User: The target is a PemK/MazF family toxin of a type II toxin-antitoxin system from Lactobacillales.

Target: MEPMELYIADVPFDENNQSKIRPALVVEVKSKYVTLFKITSQYTHKSETIKELYYPIKDWHAAGLKTASYVDTHRTYDVTKAAVFNRRPLGKLTAHDIMSLYEFIQKKH

Starting nanobody, numbered sequentially: QLQLQESGPGLVKPSETLSLTCTVSGGSVDSFLYRWGWIRQPPGKGLEWIGHIFKMGIASYNPSLENRVTISVDTSKNQFSLKLSSVTAADTAVYYCARGHTLHKRNSPDGFDYRGQGTLVTVSS

Predicted complex (target, then binder):
Amino acid sequence: MEPMELYIADVPFDENNQSKIRPALVVEVKSKYVTLFKITSQYTHKSETIKELYYPIKDWHAAGLKTASYVDTHRTYDVTKAAVFNRRPLGKLTAHDIMSLYEFIQKKH
Amino acid sequence: QLQLQESGPGLVKPSETLSLTCTVSGGSVDSFLYRWGWIRQPPGKGLEWIGHIFKMGIASYNPSLENRVTISVDTSKNQFSLKLSSVTAADTAVYYCARGHTLHKRNSPDGFDYRGQGTLVTVSS
């Protein structure tokens, strides 16, 4: 498990103590925990304020995703490694998307 | 516990390069979550943001200094550094290294949540 890899993970909702199994981007790996961004394809149903923090993944198919998807950069989530279901990643962001994601965060935050 | 420690010469001659190093303990400079930067406080003045750098070598600098400033990271030593070229007496200040969160960027001293003790650098003949 390395930064910028994509996994299926059980990620908490912001507003309650429930969670959802979804694609997630690994941004940091610690001994017991992993720091994730949520990945979503539910862009068009969000308010314009929320959408401003969604990074559109350019090479999503090359990264191992099945549909056009976004990195939700509004916050990170720390989950236990047990919440990450796959031993192997779905894929990894391309170098183009890694650099563009960093630039996106620098502009929007 | 995160600790940031500035090191470098306290006296620099005019026209030379001011060079400082920040040693980080209790955390990693090679982190997506954090930015690493420098601020300074000239005598009798407020804090001034110099710049910051984060993973992948992406840096932002104060426009008033950007022609003379470079911030670099050495992940093998868990350090980051400041070089400020062509110094004058106006560059005399207390220099602080600092950490800020990647998602809470500000191009100002307020963008940092930890800083070191500071080190006085005097520019004098």
């Amino acid at each position: 498990m390395e930064p910028m890899e994509l996994y299926i993970a059980d990620v908490p909702f912001d507003e309650n103590n429930q969670s959802k199994i979804r694609p997630a981007l690994v941004v940091e790996v610690k001994s017991k925990y992993v720091t994730l961004f949520k990945i979503t394809s539910q862009y068009t149903h969000k308010s314009e304020t929320i959408k401003e923090l969604y990074y559109p993944i350019k090479d999503w198919h090359a990264a191992g995703l099945k549909t056009a998807s976004y990195v939700d950069t509004h916050r990170t989530y720390d989950v236990t490694k047990a919440a990450v279901f796959n031993r192997r990643p779905l894929g990894k962001l391309t170098a183009h998307d890694i650099m563009s994601l960093y630039e996106f965060i620098q502009k929007k935050h | 516990q995160l600790q940031l420690q500035e090191s470098g010469p306290g006296l620099v001659k005019p026209s030379e390069t001011l060079s400082l190093t920040c040693t980080v303990s209790g955390g990693s400079v090679d982190s997506f979550l954090y930015r690493w930067g420098w601020i300074r406080q000239p005598p009798g003045k407020g804090l001034e943001w110099i710049g910051h750098i984060f993973k992948m070598g992406i840096a932002s600098y104060n426009p008033s200094l950007e022609n003379r400033v470079t911030i670099s990271v050495d992940t093998s030593k868990n350090q980051f550094s400041l070089k400020l070229s062509s110094v004058t007496a106006a560059d005399t200040a207390v220099y602080y290294c600092a950490r800020g969160h990647t998602l809470h960027k500000r191009n100002s001293p307020d963008g940092f949540d930890y800083r070191g003790q500071g080190t006085l650098v005097t520019v004098s003949s």

Reply: All structures and binding outcomes here are computed, not measured.

User: Would M56L/S60N count as affinity maturation?

Reply: No, predicted affinity stays about flat, so the starting design stays. In CDR2, Leu56 lies against the target's helical Met99 and Tyr102 as methionine does, and Asn60 keeps serine's hydrogen bond to target Gln106. Binder Thr102 gains contact with target Ile105, while binder Phe54 loses target Tyr102. Both substitutions largely preserve the chemistry.

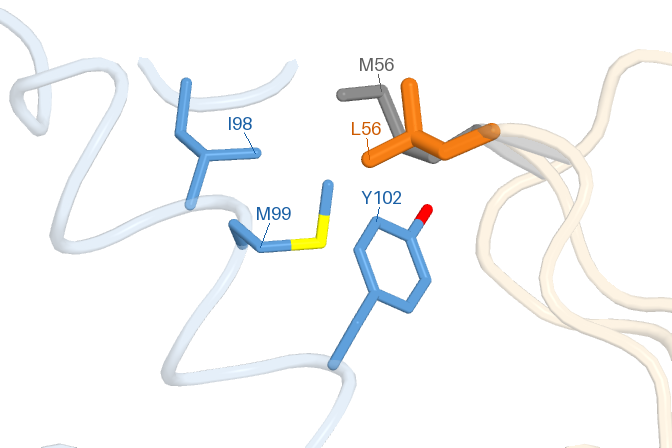
M56L, with the old side chain gray, the new one orange, and target Ile98, Met99 and Tyr102 blue. Dashes in these pictures mark polar contacts in a single prediction; the text follows the consensus of the predictions, so the two can differ.

User: How does M56D/S60D bind compared with the starting design?

Reply: It is predicted to bind far more weakly. No reliable pose emerges, so the new contacts are unknown. Aspartate at 56 would put a charge where methionine covers target Met99 and Tyr102, which is probably costly, though disturbing Ser60's hydrogen bond may also matter.

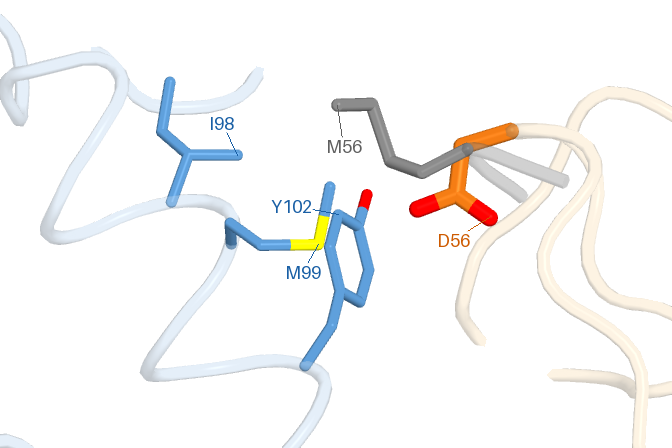
M56D laid onto the earlier pose, beside target Ile98, Met99 and Tyr102.

User: Is K55W/L103T worth synthesizing for tighter binding?

Reply: No, it is expected to bind far worse, and it cannot be placed confidently. In the starting design, Lys55 touches target Tyr102, while CDR3's Leu103 sits against target Phe37, Arg75 and His109. A short, polar threonine may underfill that site, or the bulky tryptophan may fit poorly.

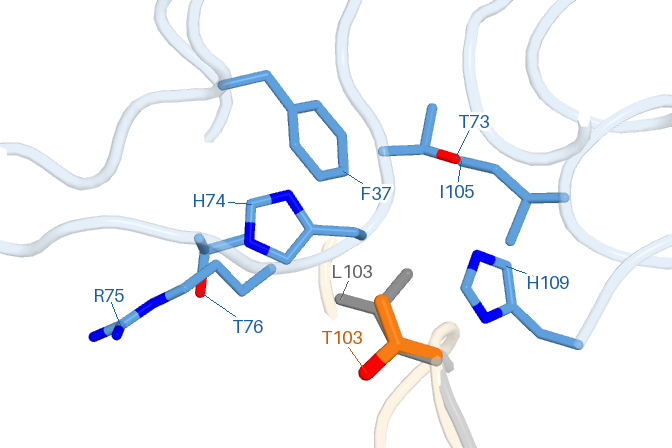
L103T among target Phe37, Arg75, Ile105 and His109.

User: Is the nanobody a worse binder after S31K/F54H?

Reply: No, it is predicted to bind far better and becomes the best design so far. In CDR1, Ser31's hydrogen bond to target Glu28 becomes a salt bridge from Lys31. His54 keeps phenylalanine's contact with target Tyr102 but not Gln106. Binder Phe32 trades target Val27 and Phe37 for Leu101, and binder Leu33 trades target Glu28 for Val27 and Thr76. Charge pairing plausibly helps, but neither substitution is tested alone.

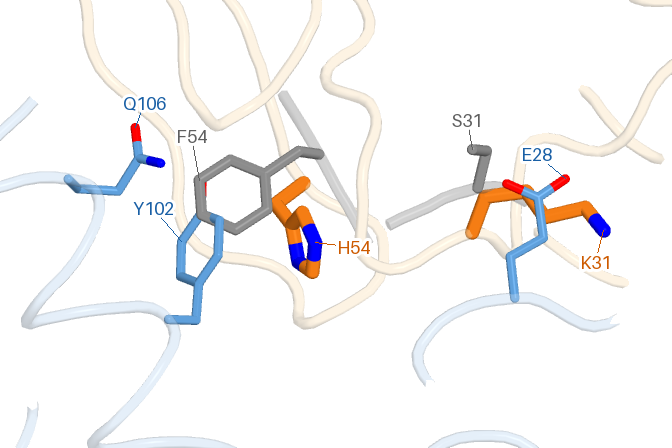
S31K and F54H with target Glu28, Tyr102 and Gln106.

User: Does adding Y34M/L103Q to that design mature its affinity?

Reply: No, predicted affinity erodes sharply, leaving no dependable pose. Tyr34 only grazes target Glu28, whereas Leu103 contacts target Phe37, Arg75, Ile105 and His109. A polar amide probably suits that largely nonpolar site poorly, although Tyr34 could also be supporting its own loop.

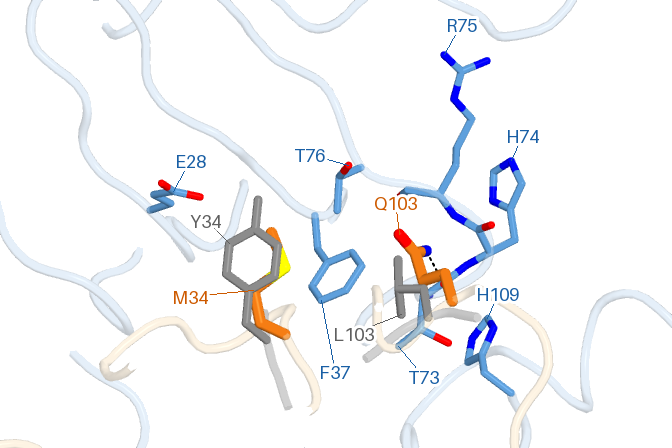
Y34M and L103Q with target Glu28, Phe37, Arg75 and His109.

User: Describe how I58L/T102V binds compared with the best design so far.

Reply: It binds more tightly in the predictions, and both substitutions carry forward. Leu58 retains isoleucine's contacts with target Met99 and Tyr102. Binder Val102 touches target Tyr102, as threonine does, and adds Ile105. Replacing a hydroxyl with a methyl likely suits this hydrophobic helix face, though leucine's shape may contribute too.

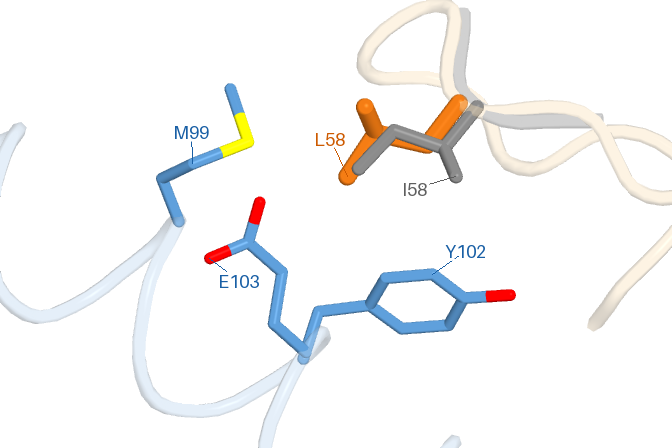
I58L beside target Met99, Tyr102 and Glu103.

User: If I want tighter binding, should I make M56L/R106Q?

Reply: Yes, likely so: predicted binding improves, making this the best design so far. Leu56 covers target Ile98, Met99 and Tyr102, like methionine. Binder Arg106 scarcely reaches the target, but its glutamine replacement hydrogen-bonds to the backbone of the target's own Gln106. That bond may explain the gain, since the earlier trial containing M56L is neutral, but the background and partner substitution differ there.

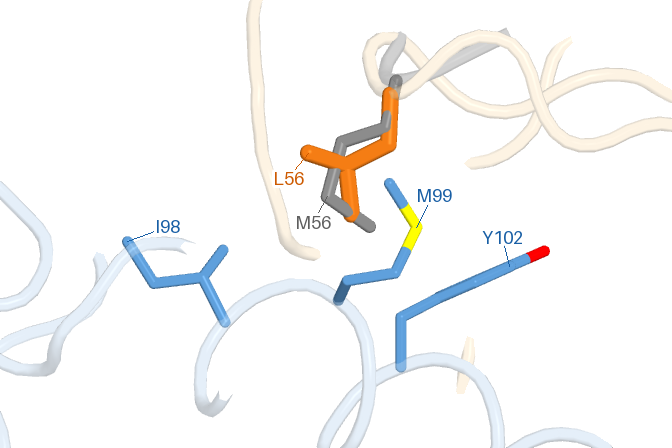
M56L against target Ile98, Met99 and Tyr102.

User: Does L58S/L103M make it a worse binder?

Reply: Yes, it is predicted to bind worse. Ser58 keeps target Tyr102 but loses Met99, and Met103 keeps target Phe37, Arg75 and His109 but loses Ile105. Binder Arg35's hydrogen bond to target Tyr102 also disappears. Thinner hydrophobic packing at both positions is a reasonable explanation.

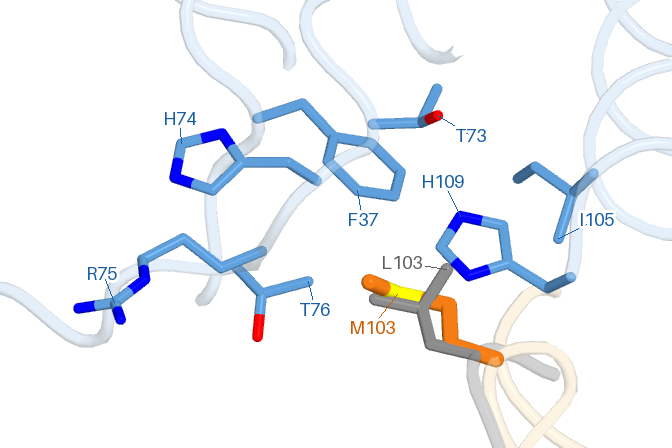
L103M among target Phe37, Arg75, Ile105 and His109.

User: Would R35W/L103E be an affinity-maturing change?

Reply: No, computed affinity falls steeply, with no trustworthy pose. Tryptophan is unlikely to reproduce Arg35's hydrogen bonds to target Tyr102 and Gln106. Glutamate at binder position 103 might seem a partner for target Arg75, but it would also bring charge against Phe37 and Ile105. Either substitution could be responsible.

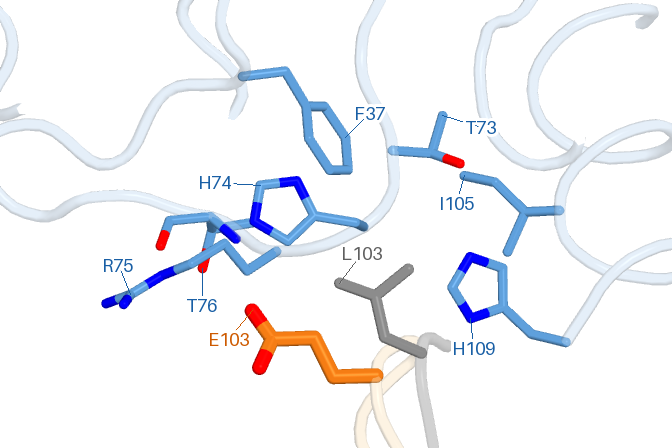
L103E laid onto the earlier pose, near target Phe37, Arg75, Ile105 and His109.

User: How does L33F/L58Y compare with the best design so far?

Reply: Its modelled binding is far weaker. Phe33 keeps target Val27 and Phe37 but exchanges Thr35 and Thr76 for Met4. Tyr58 stays on target Tyr102, leaves Met99 and hydrogen-bonds to Glu103. Packing also disappears between binder Lys31 and target Glu28, and between binder Leu103 and target Arg75. The larger rings may unsettle the neighboring contacts more than a new hydrogen bond can repay.

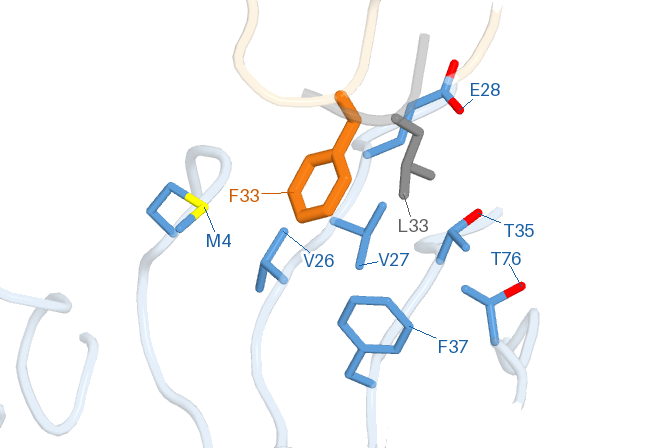
L33F with target Met4, Val27, Thr35, Phe37 and Thr76.

User: Is R35Y/L58S worth making to tighten binding?

Reply: No, it is expected to bind worse. Tyr35 merely brushes target Tyr102, where arginine hydrogen-bonds to both Tyr102 and Gln106, and Ser58 again loses target Met99. Binder Leu33 loses target Thr35, and binder Gln106 loses its bond to the target backbone. Both trials containing L58S fare worse, suggesting that serine is too small or polar here, though neither isolates it.

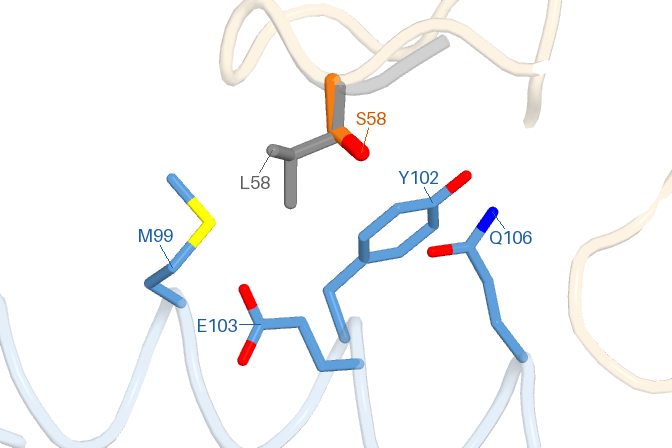
L58S beside target Met99, Tyr102, Glu103 and Gln106.

User: Is binding worse after F32M/V102Q?

Reply: Yes, far worse by prediction, and the variant has no convincing pose. Phe32 nestles among target Met4, Ile98, Leu101, Tyr102 and Ile105, with binder Val102 sharing the last two. Flexible methionine lacks the ring's broad face and glutamine adds polarity, so both may weaken the same hydrophobic cluster.

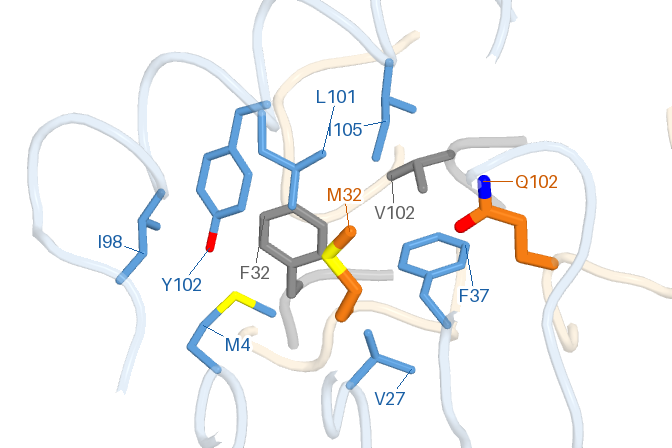
F32M and V102Q with target Met4, Ile98, Leu101, Tyr102 and Ile105.

User: Would L56Y/V102W mature affinity?

Reply: No, it greatly erodes predicted affinity. Binder Leu56 and Val102 both lie directly against the target helix around Tyr102, and large aromatic replacements may not have room there. Without a reliable pose, crowding remains an inference.

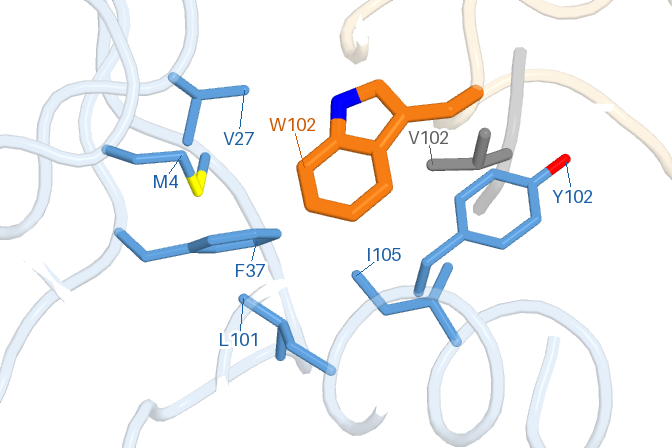
V102W near target Phe37, Leu101, Tyr102 and Ile105.

User: Describe the binding of F32V/L33V relative to the best design so far.

Reply: It is predicted to be far weaker, and its placement is uncertain. Phe32 normally reaches the target helix, while Leu33 rests on target strand residues Val27, Thr35, Phe37 and Thr76. Valines remain hydrophobic but are shorter and branch near the backbone, so reach and shape probably matter too.

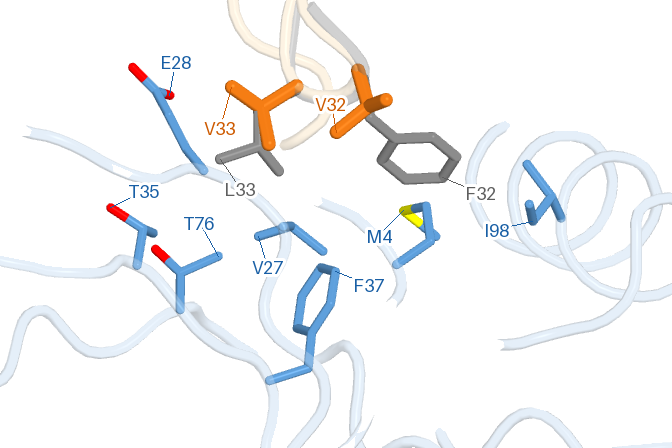
F32V and L33V laid onto the earlier pose, with target Met4, Val27, Thr35, Phe37, Thr76 and Ile98.

User: Would H52Y/L58W be worth synthesizing for a tighter binder?

Reply: Probably not; predicted binding looks unchanged, so neither substitution is kept. Position 52 remains at the margin of the interface. Trp58 preserves leucine's contacts with target Met99 and Tyr102 and adds Glu103, and binder Lys105 gains target His109. However, binder Val102 loses target Tyr102, and binder Gln106 loses its hydrogen bond. Position 58 apparently tolerates bulk.

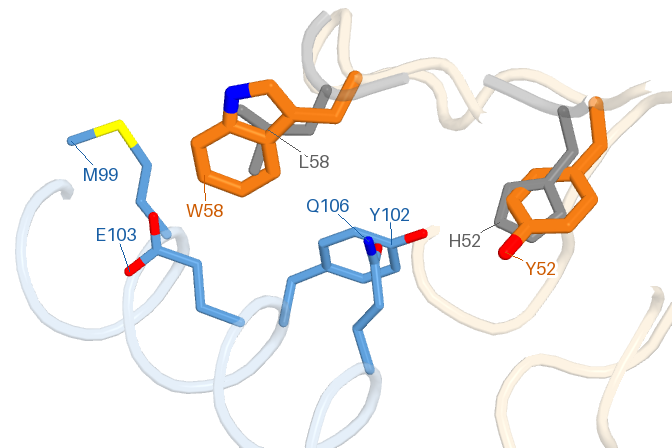
H52Y and L58W with target Met99, Tyr102, Glu103 and Gln106.

User: Does F32L/H52Y bind worse than the best design so far?

Reply: Yes, it is modelled as a worse binder. Leu32 keeps target Met4 and Tyr102, adds Pro3 and hydrogen-bonds through its backbone to Tyr102, but loses Ile98, Leu101 and Ile105. Tyr52 now rests against target Gln106. Binder Lys31 loses packing with target Glu28, and binder Leu33 with target Phe37 and Thr76. Since H52Y also appears in a neutral pair, losing the phenylalanine ring is the likelier cause.

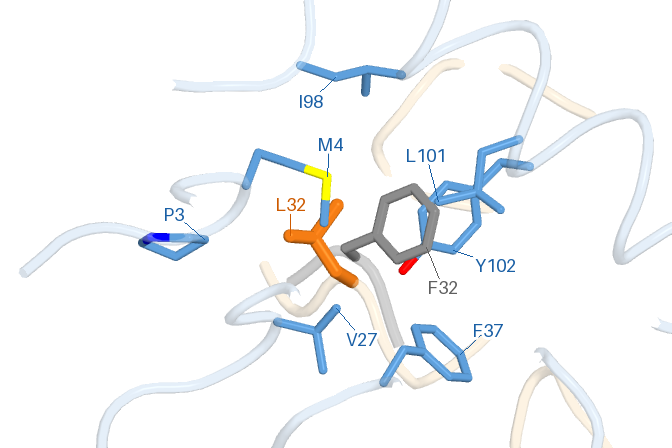
F32L among target Pro3, Met4, Ile98, Leu101 and Tyr102.

User: Does L33I/L56H qualify as affinity maturation?

Reply: No, predicted affinity drops greatly, and the pose shifts. Ile33 leaves leucine's site on the target strands for Ile105 and His109. His56 gives up target Ile98, Met99 and Tyr102 and only skims Arg75, while binder Arg35 loses its hydrogen bond to target Tyr102. Altered branching at 33 or added polarity at 56 may disfavor the original arrangement.

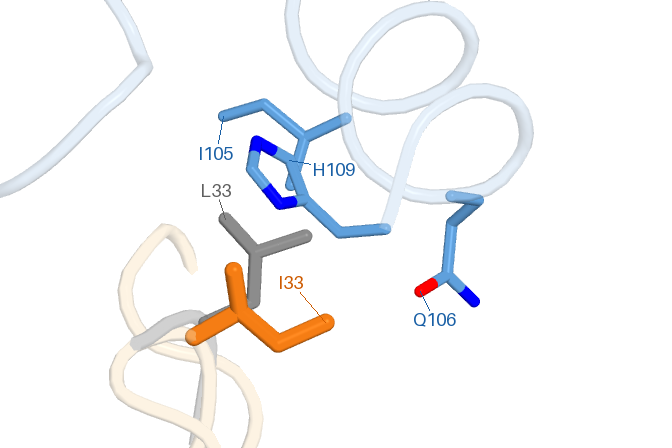
L33I, with the old binder laid onto the new pose, near target Ile105, Gln106 and His109.

User: Which design is best overall?

Reply: The one carrying S31K/F54H/M56L/I58L/T102V/R106Q. It is predicted to bind far better than the start, with a confidently modelled interface.

Its sequence: QLQLQESGPGLVKPSETLSLTCTVSGGSVDKFLYRWGWIRQPPGKGLEWIGHIHKLGLASYNPSLENRVTISVDTSKNQFSLKLSSVTAADTAVYYCARGHVLHKQNSPDGFDYRGQGTLVTVSS

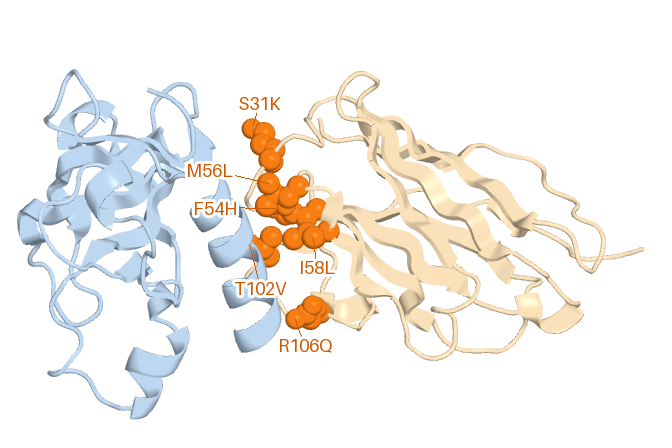
The final complex, with the target pale blue, the binder pale orange and side chains differing from the start as orange spheres.

User: What does this target want from a binder?

Reply: The predictions favor well-fitted hydrophobic side chains over the target's Tyr102 helix and the neighboring strands. On the binder, that means an aromatic Phe32, a compact Val102 and leucines at 56 and 58 against the helix, Leu33 on the strands, and Leu103 beside target Phe37 and Ile105. Methionine at 56 and tryptophan at 58 also appear tolerated.

Around that core, they favor polar partners: Lys31 for target Glu28, Arg35 for target Tyr102 and Gln106, and binder Ser60 and Gln106 for target Gln106, with His54 resting on target Tyr102.

They disfavor variants with charged or polar residues in the core, smaller side chains at 32, reshaped ones at 33, serine at 58, large rings at both 56 and 102, or aromatics replacing Arg35. Because the substitutions come in pairs, each single-position preference remains an inference.